Designing a minibinder against archaeal transcription factor E

This site on archaeal transcription factor E asks a binder to cover greasy helical surfaces interrupted by lysines, arginines and amides. Burying the leucines and isoleucines is favorable, but stripping water from their polar neighbors has a cost, so each binder side chain must suit a mixed environment. Every effect on binding described here comes from an interface score calculated on modelled structures, not from experiment.

Target sequence: MVSGEELAKTPAFERILNRVGGEHGSKVAKVLLDKGEATDEEIANEIDVRLNLVRKILYDLYDNQVVDYRRTRDKETGWYIYYWHVEPDRALELLNDNKRTLLGKLKDRLEHEQSTLFFTCCNDCPRLEFDEAVEQNFECPKCGEKMQEFDNSGIIKALESQIETLEQELRGTS

Starting binder: QKEKKKISLKVIMKWIIKWFLKDFEEDEEKNGGGHDDDDDDDDDKDEKYGSTQLIIIFDIFLDLFERFAKKEQ

This is the structural model for those sequences.
Amino acid sequence: MVSGEELAKTPAFERILNRVGGEHGSKVAKVLLDKGEATDEEIANEIDVRLNLVRKILYDLYDNQVVDYRRTRDKETGWYIYYWHVEPDRALELLNDNKRTLLGKLKDRLEHEQSTLFFTCCNDCPRLEFDEAVEQNFECPKCGEKMQEFDNSGIIKALESQIETLEQELRGTS
Amino acid sequence: QKEKKKISLKVIMKWIIKWFLKDFEEDEEKNGGGHDDDDDDDDDKDEKYGSTQLIIIFDIFLDLFERFAKKEQ
Repeated sequence: MVSGEELAKTPAFERILNRVGGEHGSKVAKVLLDKGEATDEEIANEIDVRLNLVRKILYDLYDNQVVDYRRTRDKETGWYIYYWHVEPDRALELLNDNKRTLLGKLKDRLEHEQSTLFFTCCNDCPRLEFDEAVEQNFECPKCGEKMQEFDNSGIIKALESQIETLEQELRGTS
Repeated sequence: QKEKKKISLKVIMKWIIKWFLKDFEEDEEKNGGGHDDDDDDDDDKDEKYGSTQLIIIFDIFLDLFERFAKKEQ
């Protein structure tokens, strides 16, 4: 079982909350984690933000499965009262699913960069794969200069580093 | 140890970002935008995650790039 406090300490998650919920997204989530659950009015009072803005933030977080609600009927008015809470397991799984998606794309690109010869001229022109360069008789389609094999070892190194970092982070969830 | 030629981090970032955006567009290309003959597909059943998911994945990628850039400094 994942604790909401451990999730809130992750800097990448705080950044995602503020991107999804705007300037106050992480503040809204922090109130919910501290209280366990809260109404939009309680959150607005706690962080001193207008109620309508808090509502927008909550629905943006809800659309991204970071928060959910339960509702109850007020016996005196007949209206529903919404009590919001963070879903820490779903929020963590959302983050990890997106990391896995990125990891797969990075691995596919790395394999392509390792198994393909690339060609370019030295003038910031397009980088072509071998088959494309053959079709152009190794002449740059932009400037006409002769293309030479491009050393992509720096790109490969960057991809390998990013893959290793993601794998280490995902391994820490098992 | 001989001084190595440094590939610009901006060039590396440009190529990886360009590839990433193009690859993600291909995953969403199933949605014919116009009315010409694309009404036969029905991708309104599970497309709802695309724009927010792309933003989240891109933020993860930028964080990785920043860490890589610091490591190379």

The 73-residue binder presents two helices. The first lays Trp15, Ile16, Trp19 and Phe20 against the target, while the second runs past the target's Arg19, Asn98 and Leu102 toward Glu169. This design is the running best at the outset.

The first candidate changes binder Lys14, which has no steady target contact on the first helix, to Arg. Predicted binding is about the same, and the edit is dropped. The arginine forms a salt bridge with target Asp124 and a hydrogen bond to the backbone of Asn123, but the second helix loses some packing, which may offset them.

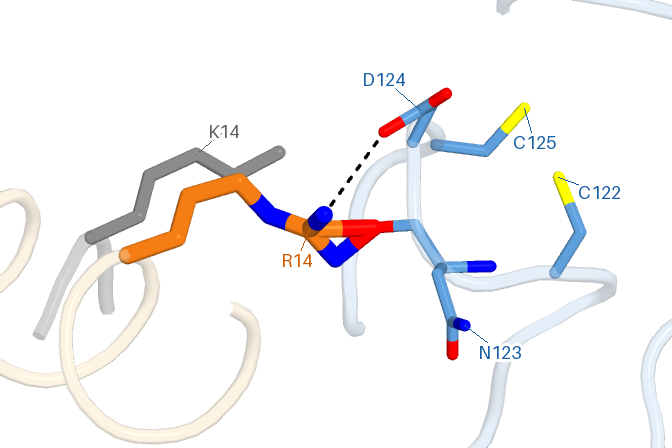
Lys14 to Arg near target Asn123 and Asp124, with the old side chain gray, the new one orange and target residues blue. Throughout, dashed lines are the polar contacts of just the one model drawn; a bond that most other predictions lack is treated as absent in the text.

Binder Asp23 to Ile removes a first-helix salt bridge with target Lys105. The score hardly distinguishes it from the running best, which stays. Isoleucine packs against the same lysine, whose long hydrocarbon stem probably makes a nonpolar neighbor acceptable.

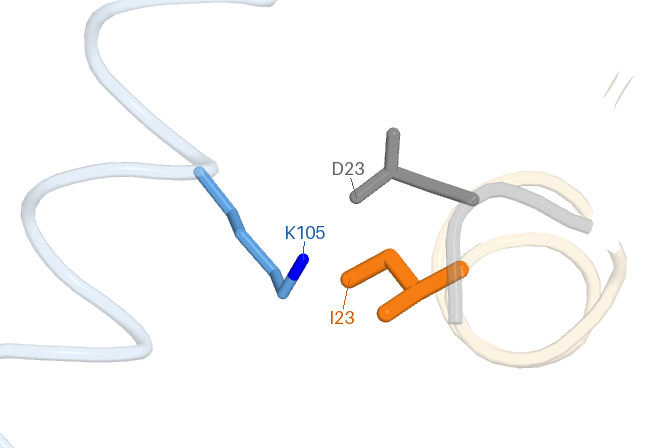
Asp23 to Ile beside target Lys105.

On the second helix, binder Ile57 rests against target Asn98, Thr101 and Leu102, and the next edit turns it into Gln. This candidate is superior by the score and becomes the running best. Glutamine gives up Leu102 but still packs on Asn98 and Thr101, and it hydrogen bonds to Asn98 and Lys105. An amide likely suits this polar patch because it offers partners that isoleucine cannot. Elsewhere, binder Lys14 now pairs with target Asp124, and binder Ile12 and Ile16 pick up target Gly154 and Ile155.

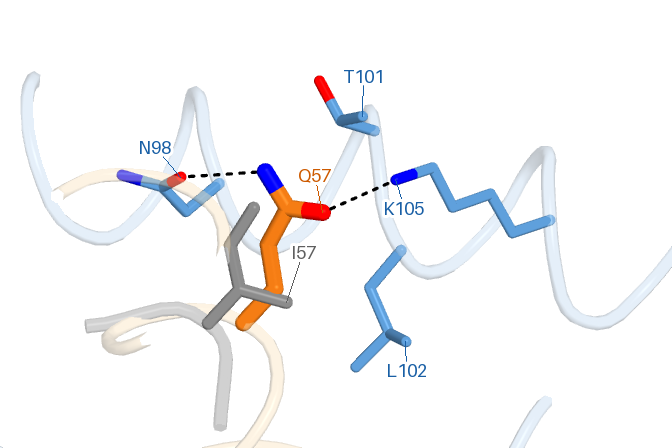
Ile57 to Gln among target Asn98, Thr101, Leu102 and Lys105.

Binder Asp23, which has no steady contact in the current model, is next changed to Val. Binding is predicted to stay level, so aspartate remains. Valine packs on target Lys105 as isoleucine did, suggesting that this position does not need a charge.

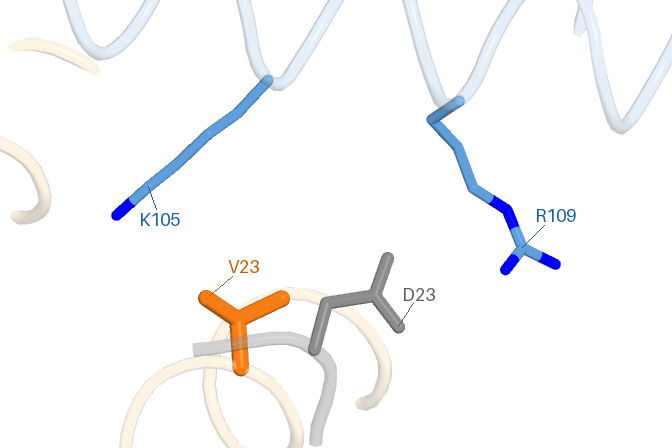
Asp23 to Val near target Lys105 and Arg109.

Glu28 to Phe alters a residue on the binder's first helix that makes no steady contact with the target. The edit is predicted to improve binding and is carried forward. The phenylalanine has no steady partner either, while binder Phe65 gains packing on target Gln162 and binder Glu72 loses its salt bridge to target Lys157. The contacts do not explain the gain, which may be an indirect effect on how the helices sit.

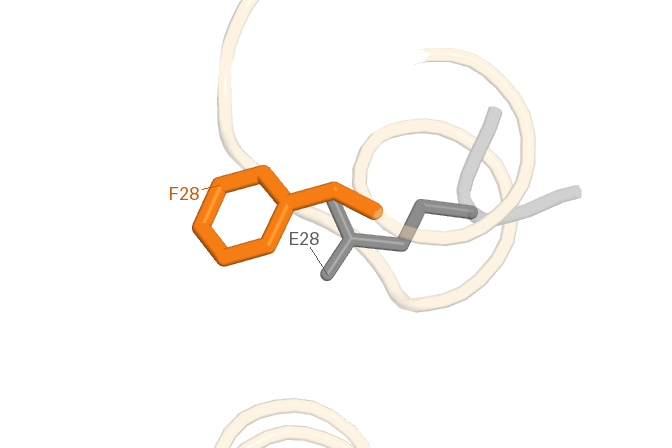
Glu28 to Phe, with the old binder laid onto the new pose and no target residue close enough to draw.

Binder Asp59, on the second helix, packs against target Arg19 and forms a salt bridge with it. Changing it to Tyr leaves the score much as it was, and the running best stands. Tyrosine hydrogen bonds to Arg19 and lies against both that residue and target Arg15, plausibly trading charge pairing for broader contact.

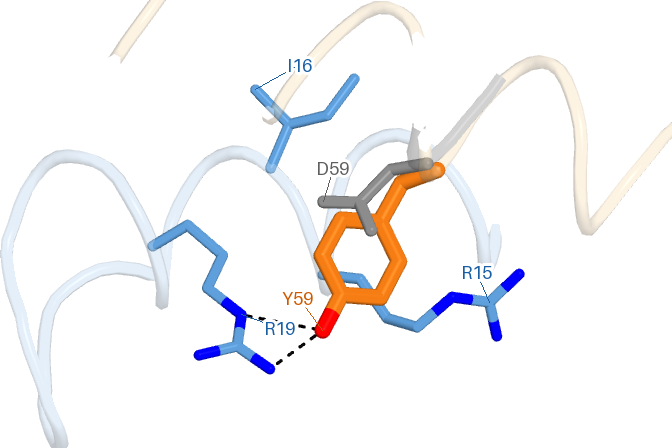
Asp59 to Tyr beside target Arg15, Ile16 and Arg19.

Farther along that helix, binder Arg67 to Trp replaces the salt-bridge partner of target Glu169. The result is far inferior by the score, and arginine stays. Tryptophan only grazes target Ser161 and Thr165, and the binder's first helix loses contacts with target Asn123 and Gly154. The ring cannot balance the glutamate's charge, and the distant losses suggest that the whole binder shifts.

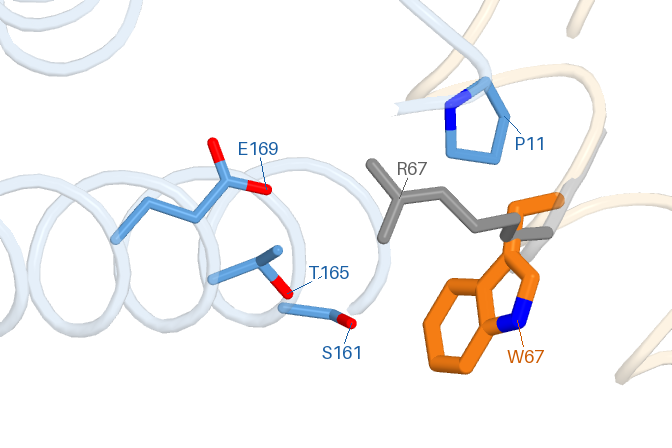
Arg67 to Trp near target Ser161, Thr165 and Glu169.

Binder Gln57 to Asn shortens the side chain that hydrogen bonds to target Asn98 and Lys105 and packs on Thr101. This is predicted to impair binding severely and is not kept. The model cannot place the binder with confidence, so there are no new contacts to interpret. Since the amide is retained, reach is the likely issue: one methylene fewer may leave it short of its partners.

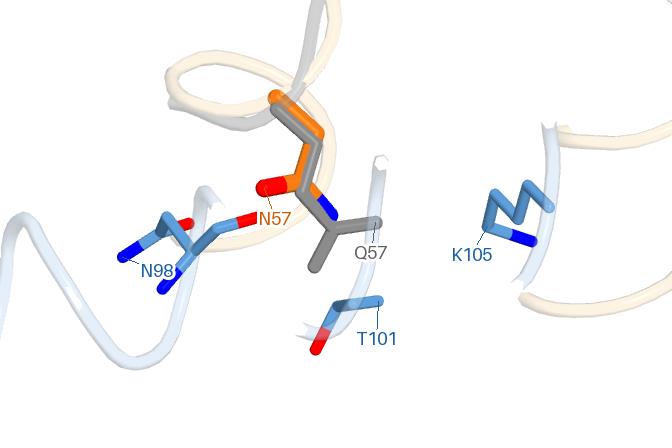
Gln57 to Asn, with target Asn98, Thr101 and Lys105.

Glu3 to Gln neutralizes a residue in the binder's N-terminal loop that has no lasting target contact. Predicted binding barely moves, and the edit is set aside. Glutamine also finds no partner, so charge here seems to matter little.

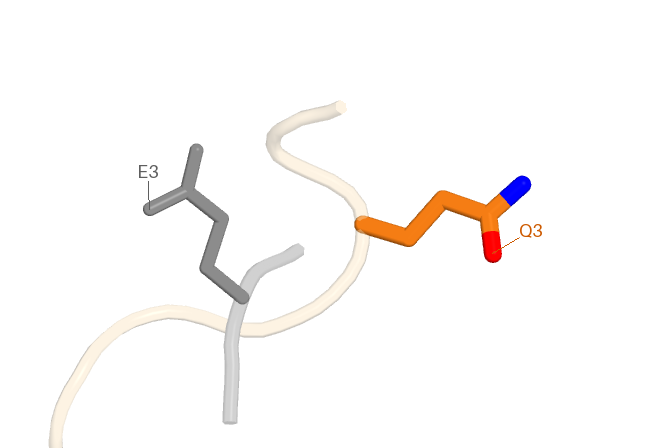
Glu3 to Gln, with the old binder laid onto the new pose and no target residue near enough to show.

The next candidate combines binder Asp27 to Glu with Phe65 to Met. The aspartate, on the first helix, forms a salt bridge with target Lys105, and the phenylalanine, on the second, packs on target Gln162. Together the edits are superior by the score, and both enter the running best. Glutamate keeps the bridge, methionine only brushes Gln162, and binder Ile16 gains packing on target Leu159. A longer acid or a more flexible hydrophobic residue could let the helices settle, but neither edit is tested alone.

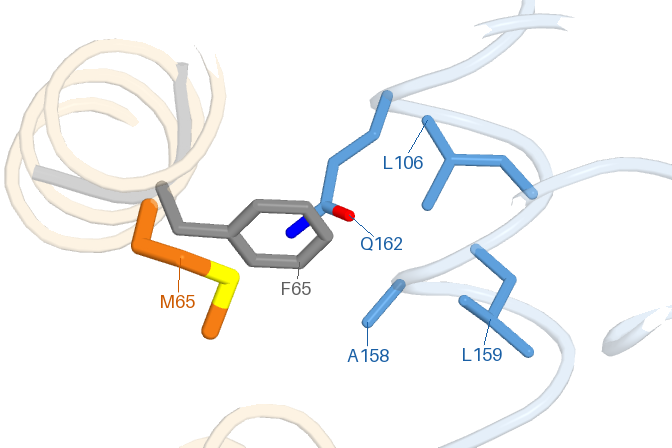
Phe65 to Met near target Leu106, Ala158, Leu159 and Gln162.

Binder Lys14 to Arg is tried again, now that the lysine pairs with target Asp124 and hydrogen bonds to the backbone of Asn123. The two designs are about equal by the score, and lysine stays. Arginine reproduces both interactions, so either cation appears to serve this loop.

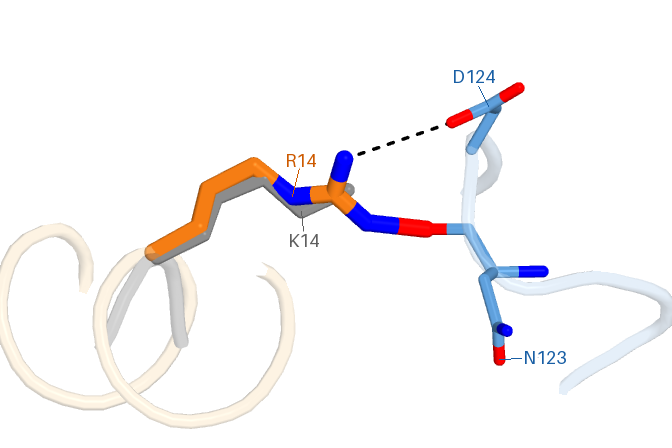
Lys14 to Arg beside target Asn123 and Asp124.

Binder Gln53, on the second helix, hydrogen bonds to target Asn64 and Asn98. Shortening it to Asn has little predicted effect on binding, and the running best is unchanged. Asparagine loses Asn64 but bonds to and packs on Asn98, while binder Leu64 gains contact with target Gln162. The shorter amide is probably tolerated because it still reaches one partner.

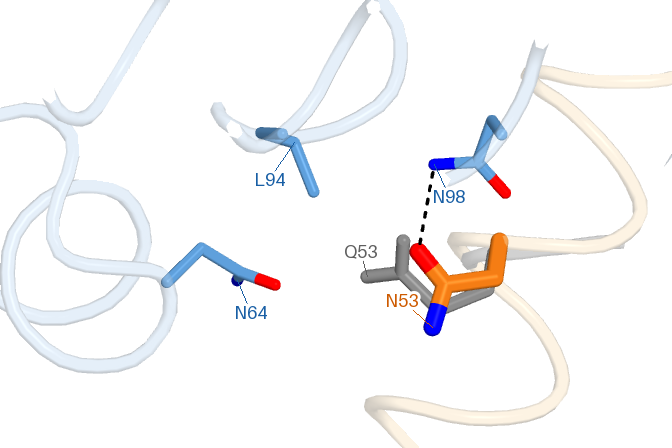
Gln53 to Asn near target Asn64, Leu94 and Asn98.

Another candidate pairs that Gln53 to Asn edit with Tyr49 to Arg, replacing a ring on the binder's second helix that packs on target Asn64. It comes out roughly level by the score, and neither edit is kept. Asn53 behaves as before, Arg49 just skims target Gln65, and binder Lys48 no longer lies close to the like charge of target Lys56. Since Asn53 alone is neutral, the tyrosine's packing seems dispensable, or its loss is offset by reduced repulsion.

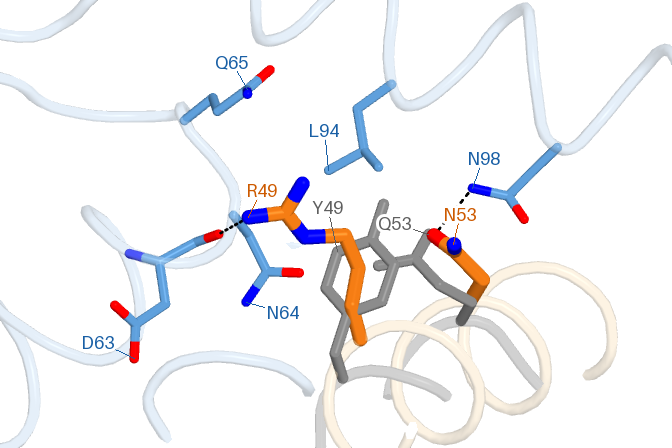
Gln53 to Asn and Tyr49 to Arg, with target Asp63, Asn64, Gln65, Leu94 and Asn98.

Binder Glu27 to Val and Leu54 to Ile are made together. The glutamate forms a salt bridge with target Lys105, which the leucine, on the second helix, only lightly contacts. The pair is predicted to impair binding and is discarded. Neither new residue holds a steady contact, although binder Phe61 and Glu72 gain contacts with target Leu106 and Lys157. The lost bridge is a plausible cause, but both new side chains are also beta-branched and less favorable in helices, and their effects cannot be separated.

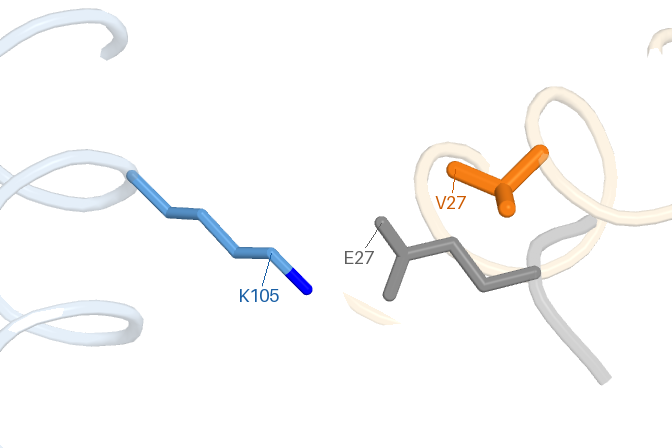
Glu27 to Val near target Lys105.

Binder Val11 to Leu enlarges a first-helix residue that packs on target Asn123. Binding is predicted to be essentially unchanged, and valine stays. Leucine meets the same residue, so the extra carbon apparently adds little, and binder Lys48 loses a salt bridge with target Asp60.

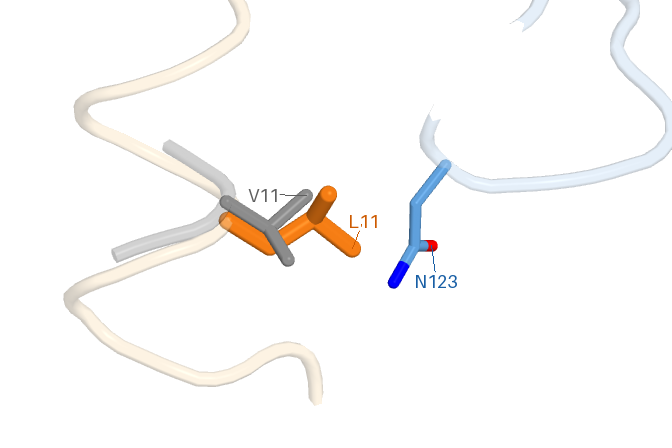
Val11 to Leu beside target Asn123.

The best design overall carries Ile57 to Gln, Glu28 to Phe, Asp27 to Glu and Phe65 to Met. It is far superior to the start by the score, and its interface is predicted with confidence.

Final binder: QKEKKKISLKVIMKWIIKWFLKDFEEEFEKNGGGHDDDDDDDDDKDEKYGSTQLIIQFDIFLDLMERFAKKEQ

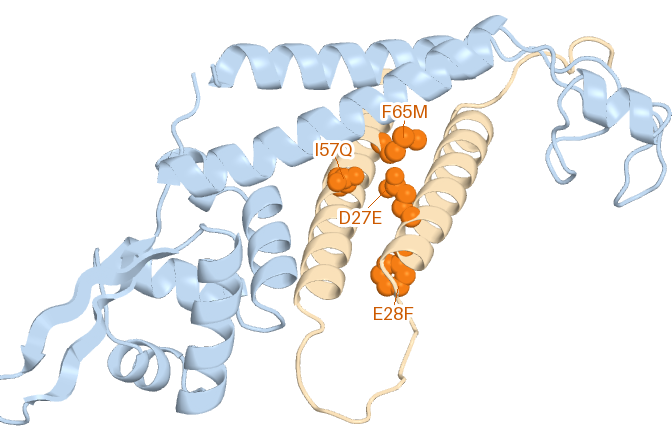
The final complex, with the target pale blue, the binder pale orange and side chains that differ from the start as orange spheres.

The predictions favor a hydrophobic core with well-matched polar partners around it. Binder Trp15, Ile16, Trp19, Phe20, Ile56, Ile60, Phe61, Leu64 and Phe68 supply the packing, notably on target Leu102, Leu106, Ile155, Leu159 and Leu166, though none of these binder positions is varied here. The clearest preferences are for glutamine at binder position 57, reaching target Asn98 and Lys105, and arginine at 67, facing target Glu169. An acid at binder position 27 is probably worth keeping for target Lys105. The models also favor Phe28, for unclear reasons, and Met65 in combination with Glu27.

There is more freedom at binder position 14, which takes either lysine or arginine, at 23, which accepts aspartate or a branched aliphatic residue, at 53, which takes either amide, and at 59, which accepts aspartate or tyrosine. The predictions argue against shortening the amide at 57, putting tryptophan at 67, or combining Val27 with Ile54.